# Side-chain swaps in a minibinder against a CPCC domain protein

The target is a cysteine-rich CPCC domain-containing protein from Gammaproteobacteria.

Target sequence: MVKDNKIMDRFVSMEKHGCPICGYSDITVLDDFNLTTYEICECCGSESGVEYDQYSTPEAITKVRNEWVVEKRCEWWGDKSSIPKDWVPYSQMKSAGIKVPNRD

Starting binder: GSAKKKREEKYLLRAIRMEFIEELAERLKDASKEEVIEAAREQLKNAKGKKDIRFLMNAFERVISEKYGPELAEEMYEELMEIKEEYARRKQ

Predicted starting complex, target first:
């Protein structure tokens, strides 16, 4: 049987707005056609279309996130001037509905 | 510092990749389906890892969708996925 990988698999559940890795809100990662924007998240440095794409499984997203959380210790990747006021990475992830590793 | 230099390098790489997408679109604007598939095969053959493969697949998907319409893009995407899986198996 042919796998359902055609247009129906492009039926993407990933949110277009917000970084799926770290929960940073000021980024658009998919355009209106569900194509990756190649925008780089100022918070974690992950690039839509490179570290992940619209077809990435939750497990693949979690792997990228764990590299940022564990190896990079949630370090802000971008220019310091772009850090939101009172930024707390675990609060950001929680607000985005992300289950935070090593928190519970 | 080193962190600032690494950020600048990532943005430079992104700019190079965006230029690649623009040049790909121009090169393929009058290409036949077979020529597009062969171009994808050559690019994927030389891909250096999973991130490079992902970028190439998304770049071709964008070019095909914008230039040839959604129906042809769907058919061609299936062929592109087969090529990707062939080269992914060889690199294991």
């Amino acid at each position: 049987m042919v796998k359902d990988n055609k247009i129906m698999d492009r039926f993407v559940s990933m949110e277009k707005h917000g970084c799926p890795i770290c929960g940073y809100s000021d980024i658009t990662v998919l355009d209106d056609f569900n194509l990756t924007t190649y925008e780089i998240c100022e918070c974690c440095g992950s690039e839509s279309g490179v570290e992940y794409d619209q077809y990435s499984t939750p497990e693949a997203i979690t792997k990228v996130r764990n590299e940022w959380v564990v190896e990079k210790r949630c370090e802000w990747w971008g220019d310091k001037s772009s850090i939101p006021k009172d930024w707390v990475p675990y609060s950001q992830m929680k607000s985005a509905g992300i289950k935070v590793p090593n928190r519970d | 510092g080193s962190a600032k230099k690494k950020r600048e390098e990532k943005y430079l790489l992104r700019a190079i990749r965006m230029e690649f997408i623009e040049e790909l679109a121009e090169r393929l604007k009058d290409a036949s389906k077979e020529e597009v598939i062969e171009a994808a095969r050559e690019q994927l053959k030389n891909a250096k890892g999973k991130k490079d493969i992902r970028f190439l697949m998304n770049a071709f998907e964008r070019v095909i969708s914008e230039k040839y319409g959604p129906e042809l893009a769907e058919e061609m995407y299936e062929e592109l996925m087969e090529i990707k899986e062939e080269y992914a198996r060889r690199k294991q």

Every structure and outcome here is a computer prediction, with nothing measured in a laboratory.

## 1. N58Y and A73W

In the binder, N58 (helix 3) rests against target T36 and Y38, while A73 (helix 4) has no lasting contact. Is this mutant predicted to attach better?

Prediction: No, it attaches less well. Y58 adds a hydrogen bond to the target's T36 backbone, and W73 makes no lasting contact. The binder shifts, losing the salt bridge from its K51 to target E51. Added bulk at either site may be responsible.

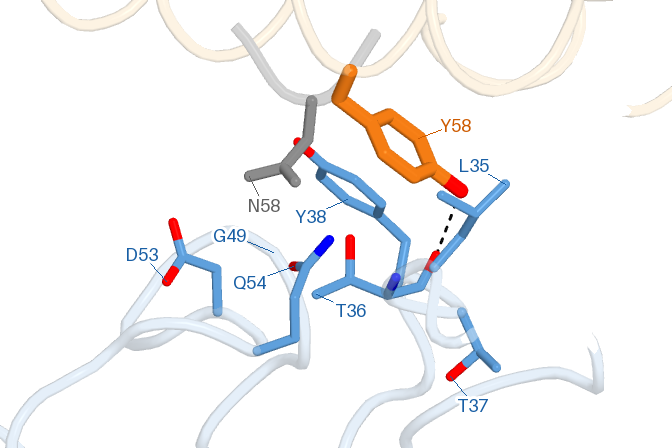
N58Y near target T36 and Y38, with the old side chain gray, the new one orange and target residues blue. Dashes in these pictures mark polar contacts in a single prediction; the description keeps to bonds found in a majority of the models.

## 2. E74P

Binder E74, in helix 4, grazes target I7 and R10. What does proline do to predicted affinity?

Prediction: It leaves it essentially unchanged. P74 still brushes target R10. Proline can disrupt helices, but seems tolerated at this peripheral spot.

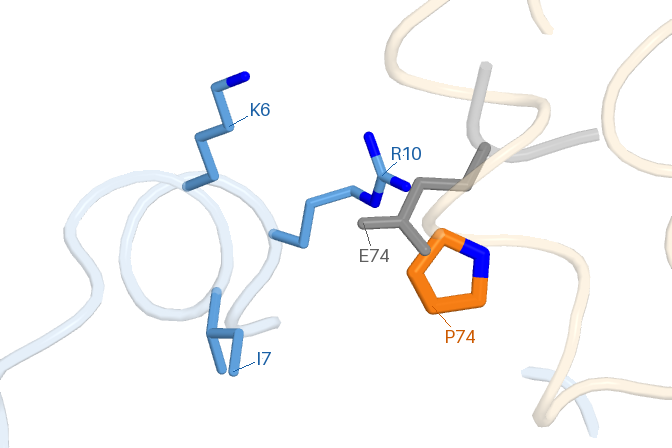
E74P near target K6, I7 and R10.

## 3. R14W

Binder R14, in helix 1, lies against target I40 and hydrogen-bonds to the backbone of target Y38. Is the mutant better, worse or tied?

Prediction: Better. W14 keeps both interactions and also leans on target Y38. Its broad ring probably covers this hydrophobic strand surface more fully while still donating a hydrogen bond. R14W is carried forward.

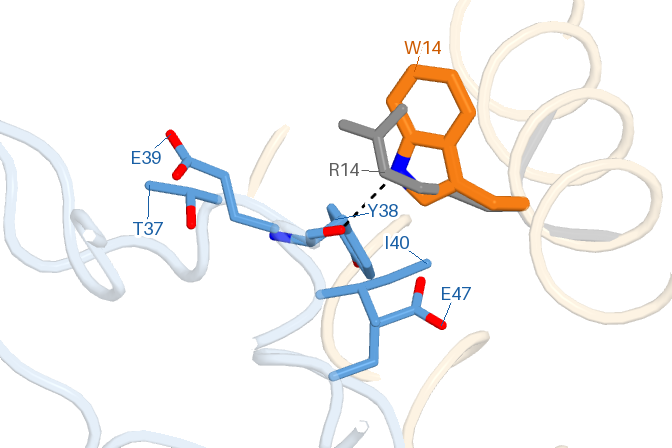
R14W beside target Y38 and I40.

## 4. Y11R

Binder Y11, in helix 1, contacts target I40 and W77 and hydrogen-bonds to target E42. Does arginine weaken or strengthen the modelled association?

Prediction: It does neither. R11 forms a salt bridge with target E42 and stays against W77 but leaves I40, apparently an even trade. Y11 stays.

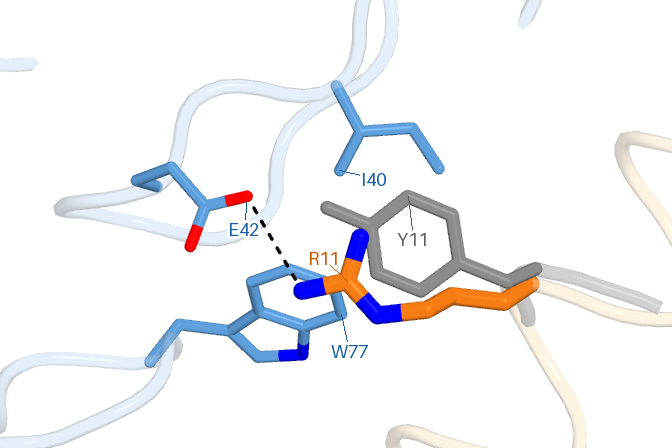
Y11R among target I40, E42 and W77.

## 5. Y11E and R54Q

Binder Y11 sits by target I40, E42 and W77. Binder R54, in helix 3, lies along the target's G49–D53 loop and pairs with D53. How does predicted binding strength respond?

Prediction: It falls sharply. E11 retains only target W77, and Q54 covers less of the loop and loses the salt bridge. Both swaps make the binder more negative beside acidic target residues, so both may contribute.

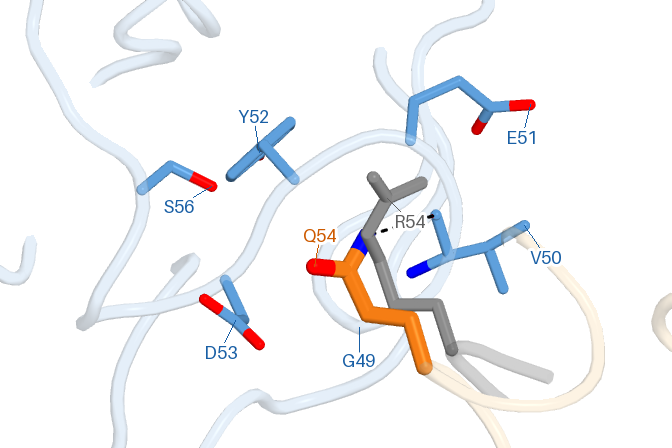
R54Q along the target loop from G49 to D53.

## 6. R7I, I21V and N58L

In binder helix 1, R7 contacts target W77 and G78, bonding to the W77 backbone, and I21 meets target Y38. Binder N58 now hydrogen-bonds to target G49 and D53. Does the modelled attachment improve?

Prediction: No, it is much weaker. The binder's I7 and L58 cannot make those side-chain hydrogen bonds, and its shorter V21 scarcely reaches target Y38. Any of these losses could matter.

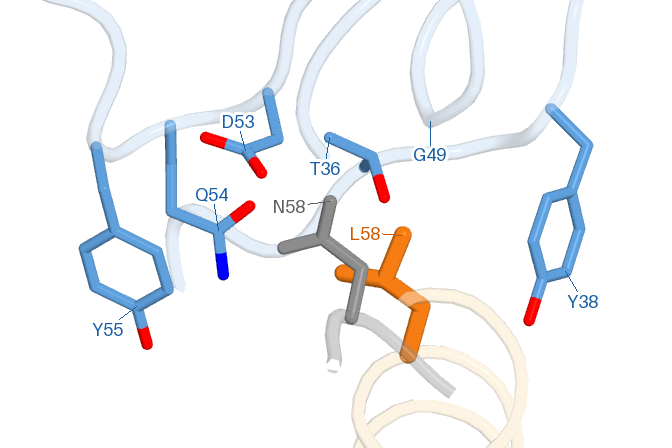
N58L near target G49 and D53.

## 7. F55N, N58H and S65V

In binder helix 3, F55 rests on target Y38, N58 bonds to target G49 and D53, and S65 skims target L35. What happens to predicted affinity?

Prediction: It drops steeply. H58 preserves the hydrogen bonds and V65 meets target F33 and L35, but N55 loses contact, as does binder K51. Removing the aromatic partner of target Y38 is a plausible cause, though not isolated.

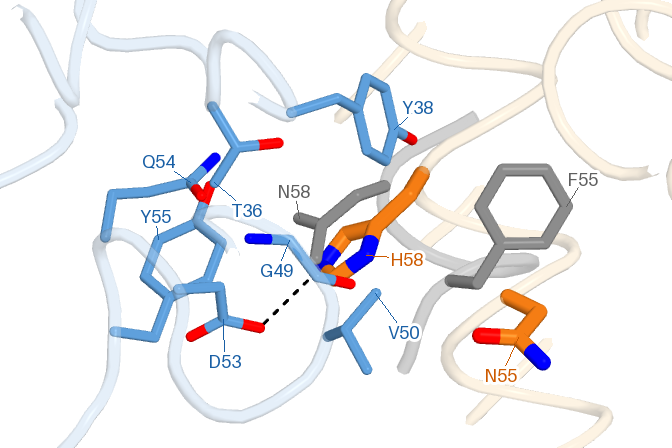
N58H and F55N near target Y38, G49 and D53.

## 8. Y11R, R54A and E61L

Binder Y11 bonds to target E42, and R54 pairs with target D53. Binder E61, in helix 3, touches target L35 and hydrogen-bonds to target Y55. Better, worse or a tie?

Prediction: Worse. R11 pairs with target E42, A54 retains only target V50, and L61 only target Y55. Since Y11R alone is neutral and R54Q also features in a loss, suspicion falls on removing R54, without clearing E61L.

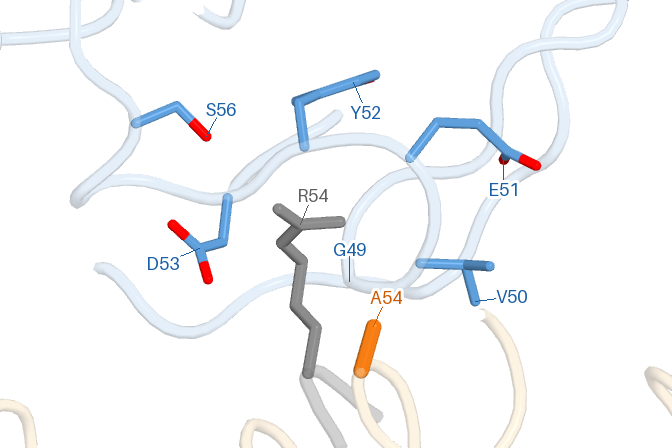
R54A beside target V50 and D53.

## 9. R7Y and K10E

Binder R7 bonds to the target's W77 backbone. Nearby in helix 1, K10 touches target I40 and W77, bonds to the G45 backbone and pairs with E51. Is the modelled association strengthened or weakened?

Prediction: It is greatly weakened. Y7 stays against target W77 and G78 without the hydrogen bond, and E10 keeps only W77. Reversing a charge near target E47 and E51 probably causes repulsion.

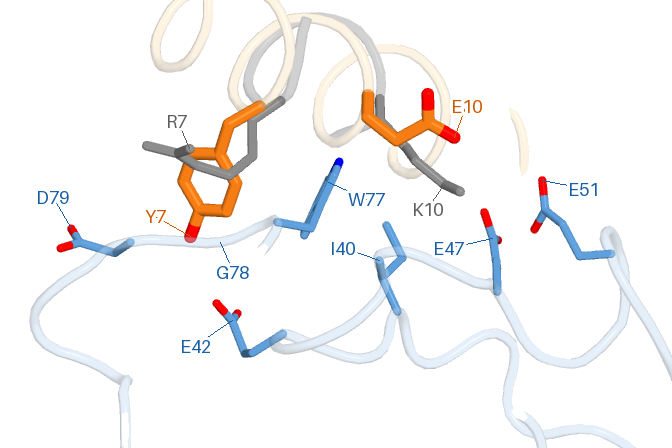
K10E and R7Y near target E47, E51 and W77.

## 10. Y11F, R17H and E61Y

Binder Y11 hydrogen-bonds to target E42, R17 (helix 1) pairs with target E47, and E61 hydrogen-bonds to target Y55. What is the impact on predicted binding strength?

Prediction: It decreases greatly. All these polar links vanish. F11 keeps target I40 and W77, H17 hardly reaches target E47, and Y61 lies against target M8 and L35. The blame cannot be apportioned.

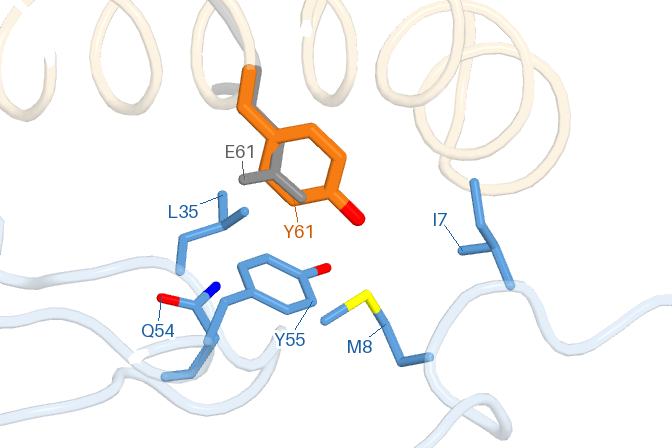
E61Y near target M8, L35 and Y55.

## 11. M18L, K51N and E71A

Binder M18 (helix 1) touches target Y38, K51 (helix 3) contacts target V50 and pairs with target E51, and E71 (helix 4) has no regular partner. Is attachment expected to improve?

Prediction: No, it is about as before. L18 keeps target Y38, N51 keeps target V50, and A71 remains free. Salt bridges from binder positions 51 and 54 disappear, perhaps offset by a new backbone hydrogen bond between binder F55 and target G49.

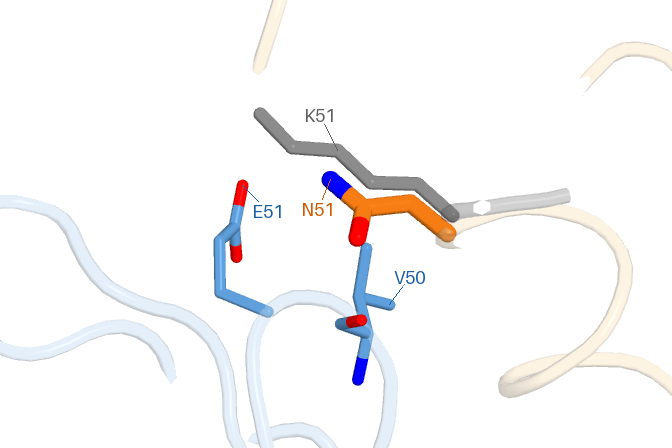
K51N beside target V50 and E51.

## 12. I21Y and P70N

Binder I21 rests against target Y38, and P70, in helix 4, brushes target K3. What do the swaps do to predicted affinity?

Prediction: They lower it greatly. Neither new residue holds a contact, and the binder's E61 and Y77 loosen their hold on target Y55. Tyrosine may fit poorly, or losing proline may alter the helix.

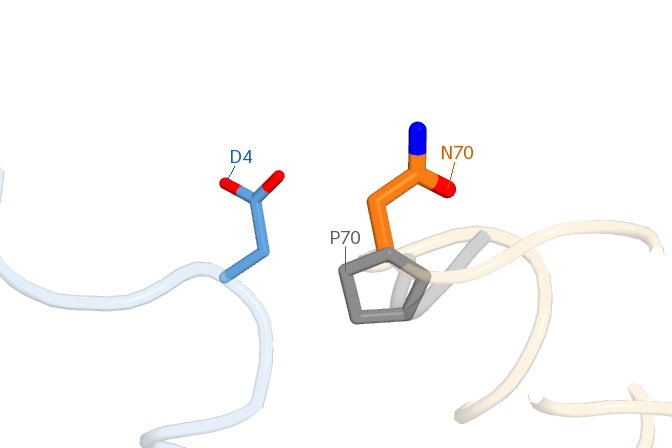
P70N near target D4, with the old binder laid onto the new pose.

## 13. E61L, S65N and M81I

Binder E61 contacts target L35 and Y55, S65 skims target L35, and M81 (helix 4) has no lasting contact. Is this mutant better, worse or tied?

Prediction: Better. L61 and N65 both settle against target L35, while I81 grazes target I7. Closer, uncharged cover for that leucine may help, though no swap earns individual credit. All three join the best design so far.

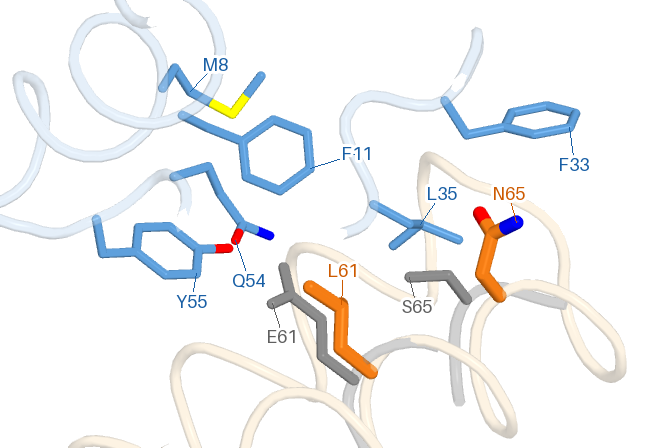
E61L and S65N near target F33, L35 and Y55.

## 14. Y77A

Binder Y77, in helix 4, leans on target Y55. Does alanine weaken or strengthen the modelled association?

Prediction: Neither. A77 still touches target Y55, and binder M57 now does too, which may make the large ring dispensable.

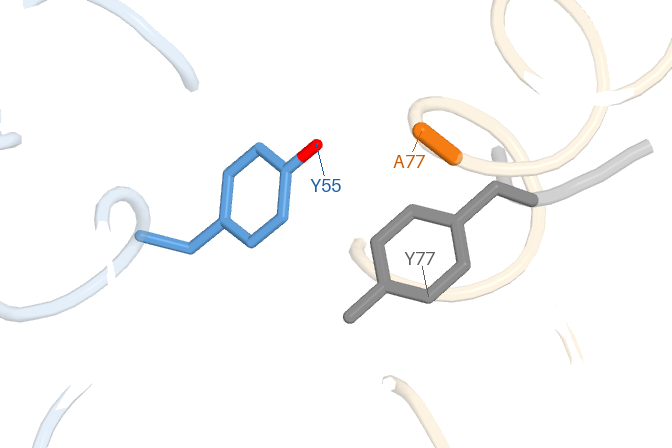
Y77A beside target Y55.

## 15. R7Y and I81V

Binder R7 bonds to the target's W77 backbone, and I81 just reaches target I7. How is predicted binding strength affected?

Prediction: It is about the same. Y7 stays against target W77 and G78 and hydrogen-bonds to target E42 instead, while V81 loses touch. This tolerance points to K10E as the likelier problem in mutant 9.

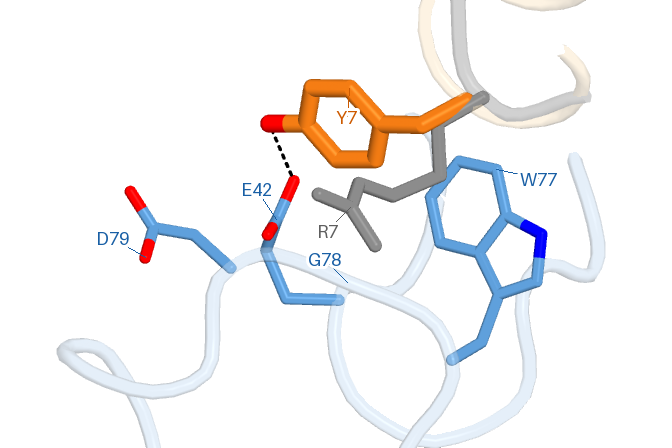
R7Y near target E42, W77 and G78.

## 16. E74F and Y77V

Binder E74 now grazes target M8, and Y77 contacts target Y55. Does the binder attach better in the prediction?

Prediction: No, about as before. F74 finds no lasting partner, and V77 keeps target Y55. Both helix 4 positions again seem permissive.

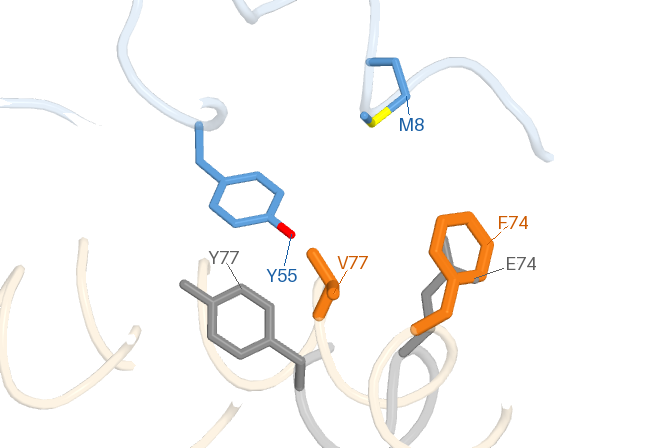
E74F and Y77V near target M8 and Y55.

## 17. Y11R and A73V

Binder Y11 contacts target I40, E42 and W77, while A73 has no steady partner. What happens to predicted affinity?

Prediction: It rises. R11 pairs with target E42, and V73 stays off the target. Binder R54 and F55 gain hydrogen bonds to the backbone of target E51 and G49, though R17 and R62 lose salt bridges. Y11R alone tied earlier, so the gain may depend on A73V or the swaps from mutant 13; the contacts do not settle it. Both swaps are kept.

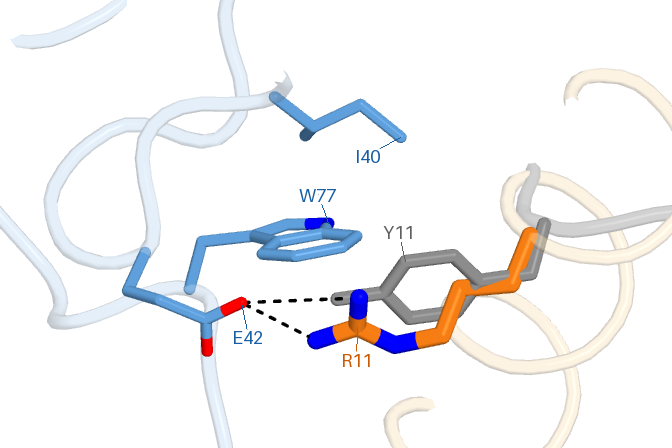
Y11R beside target I40, E42 and W77.

## 18. K51W and A59N

In binder helix 3, K51 contacts target V50 and pairs with target E51, while the A59 backbone hydrogen-bonds to target Y38. Better, worse or a tie?

Prediction: Far worse. W51 keeps only target V50, N59 bonds to target Y38, and binder R54 loses part of its grip on the loop. Mutant 11 tolerates losing the K51 charge, so crowding from either larger residue is a likelier explanation.

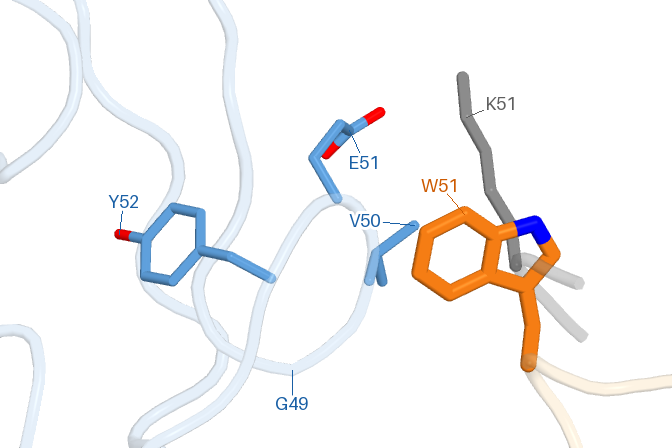
K51W near target V50 and E51.

## What this target wants from a binder

The best design overall is mutant 17, carrying Y11R, R14W, E61L, S65N, A73V and M81I. It is predicted to bind far better than the start, with a confidently modelled interface.

Final binder: GSAKKKREEKRLLWAIRMEFIEELAERLKDASKEEVIEAAREQLKNAKGKKDIRFLMNAFLRVINEKYGPELVEEMYEELIEIKEEYARRKQ

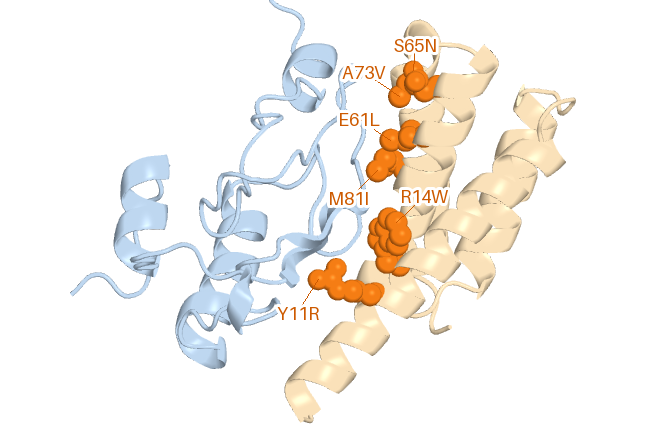
The final complex, with the target pale blue, the binder pale orange and side chains that differ from the start as orange spheres.

The predictions favor hydrophobic cover for target Y38 and I40. Binder W14 is the only swap shown to help on its own, and M18, I21 and F55 also meet target Y38. Leucine seems acceptable at 18, but mutants replacing I21 or F55 all fare badly, though each carries other swaps.

They also favor long, positive side chains facing the target's acids: binder K10 at target E51, R54 along the loop at target D53, and arginine, or else tyrosine, at 11 by target E42. Position 7 appears to accept arginine or tyrosine against target W77. In helix 3, the favored set is polar N58 by target D53, small A59, and L61 and N65 toward target Y55, L35 and F33. Binder positions 74 and 77 are more forgiving.

On grouped evidence, the predictions argue against glutamate at binder positions 10 and 11, shortening R54, replacing P70, and adding bulk at 51, 58 or 59.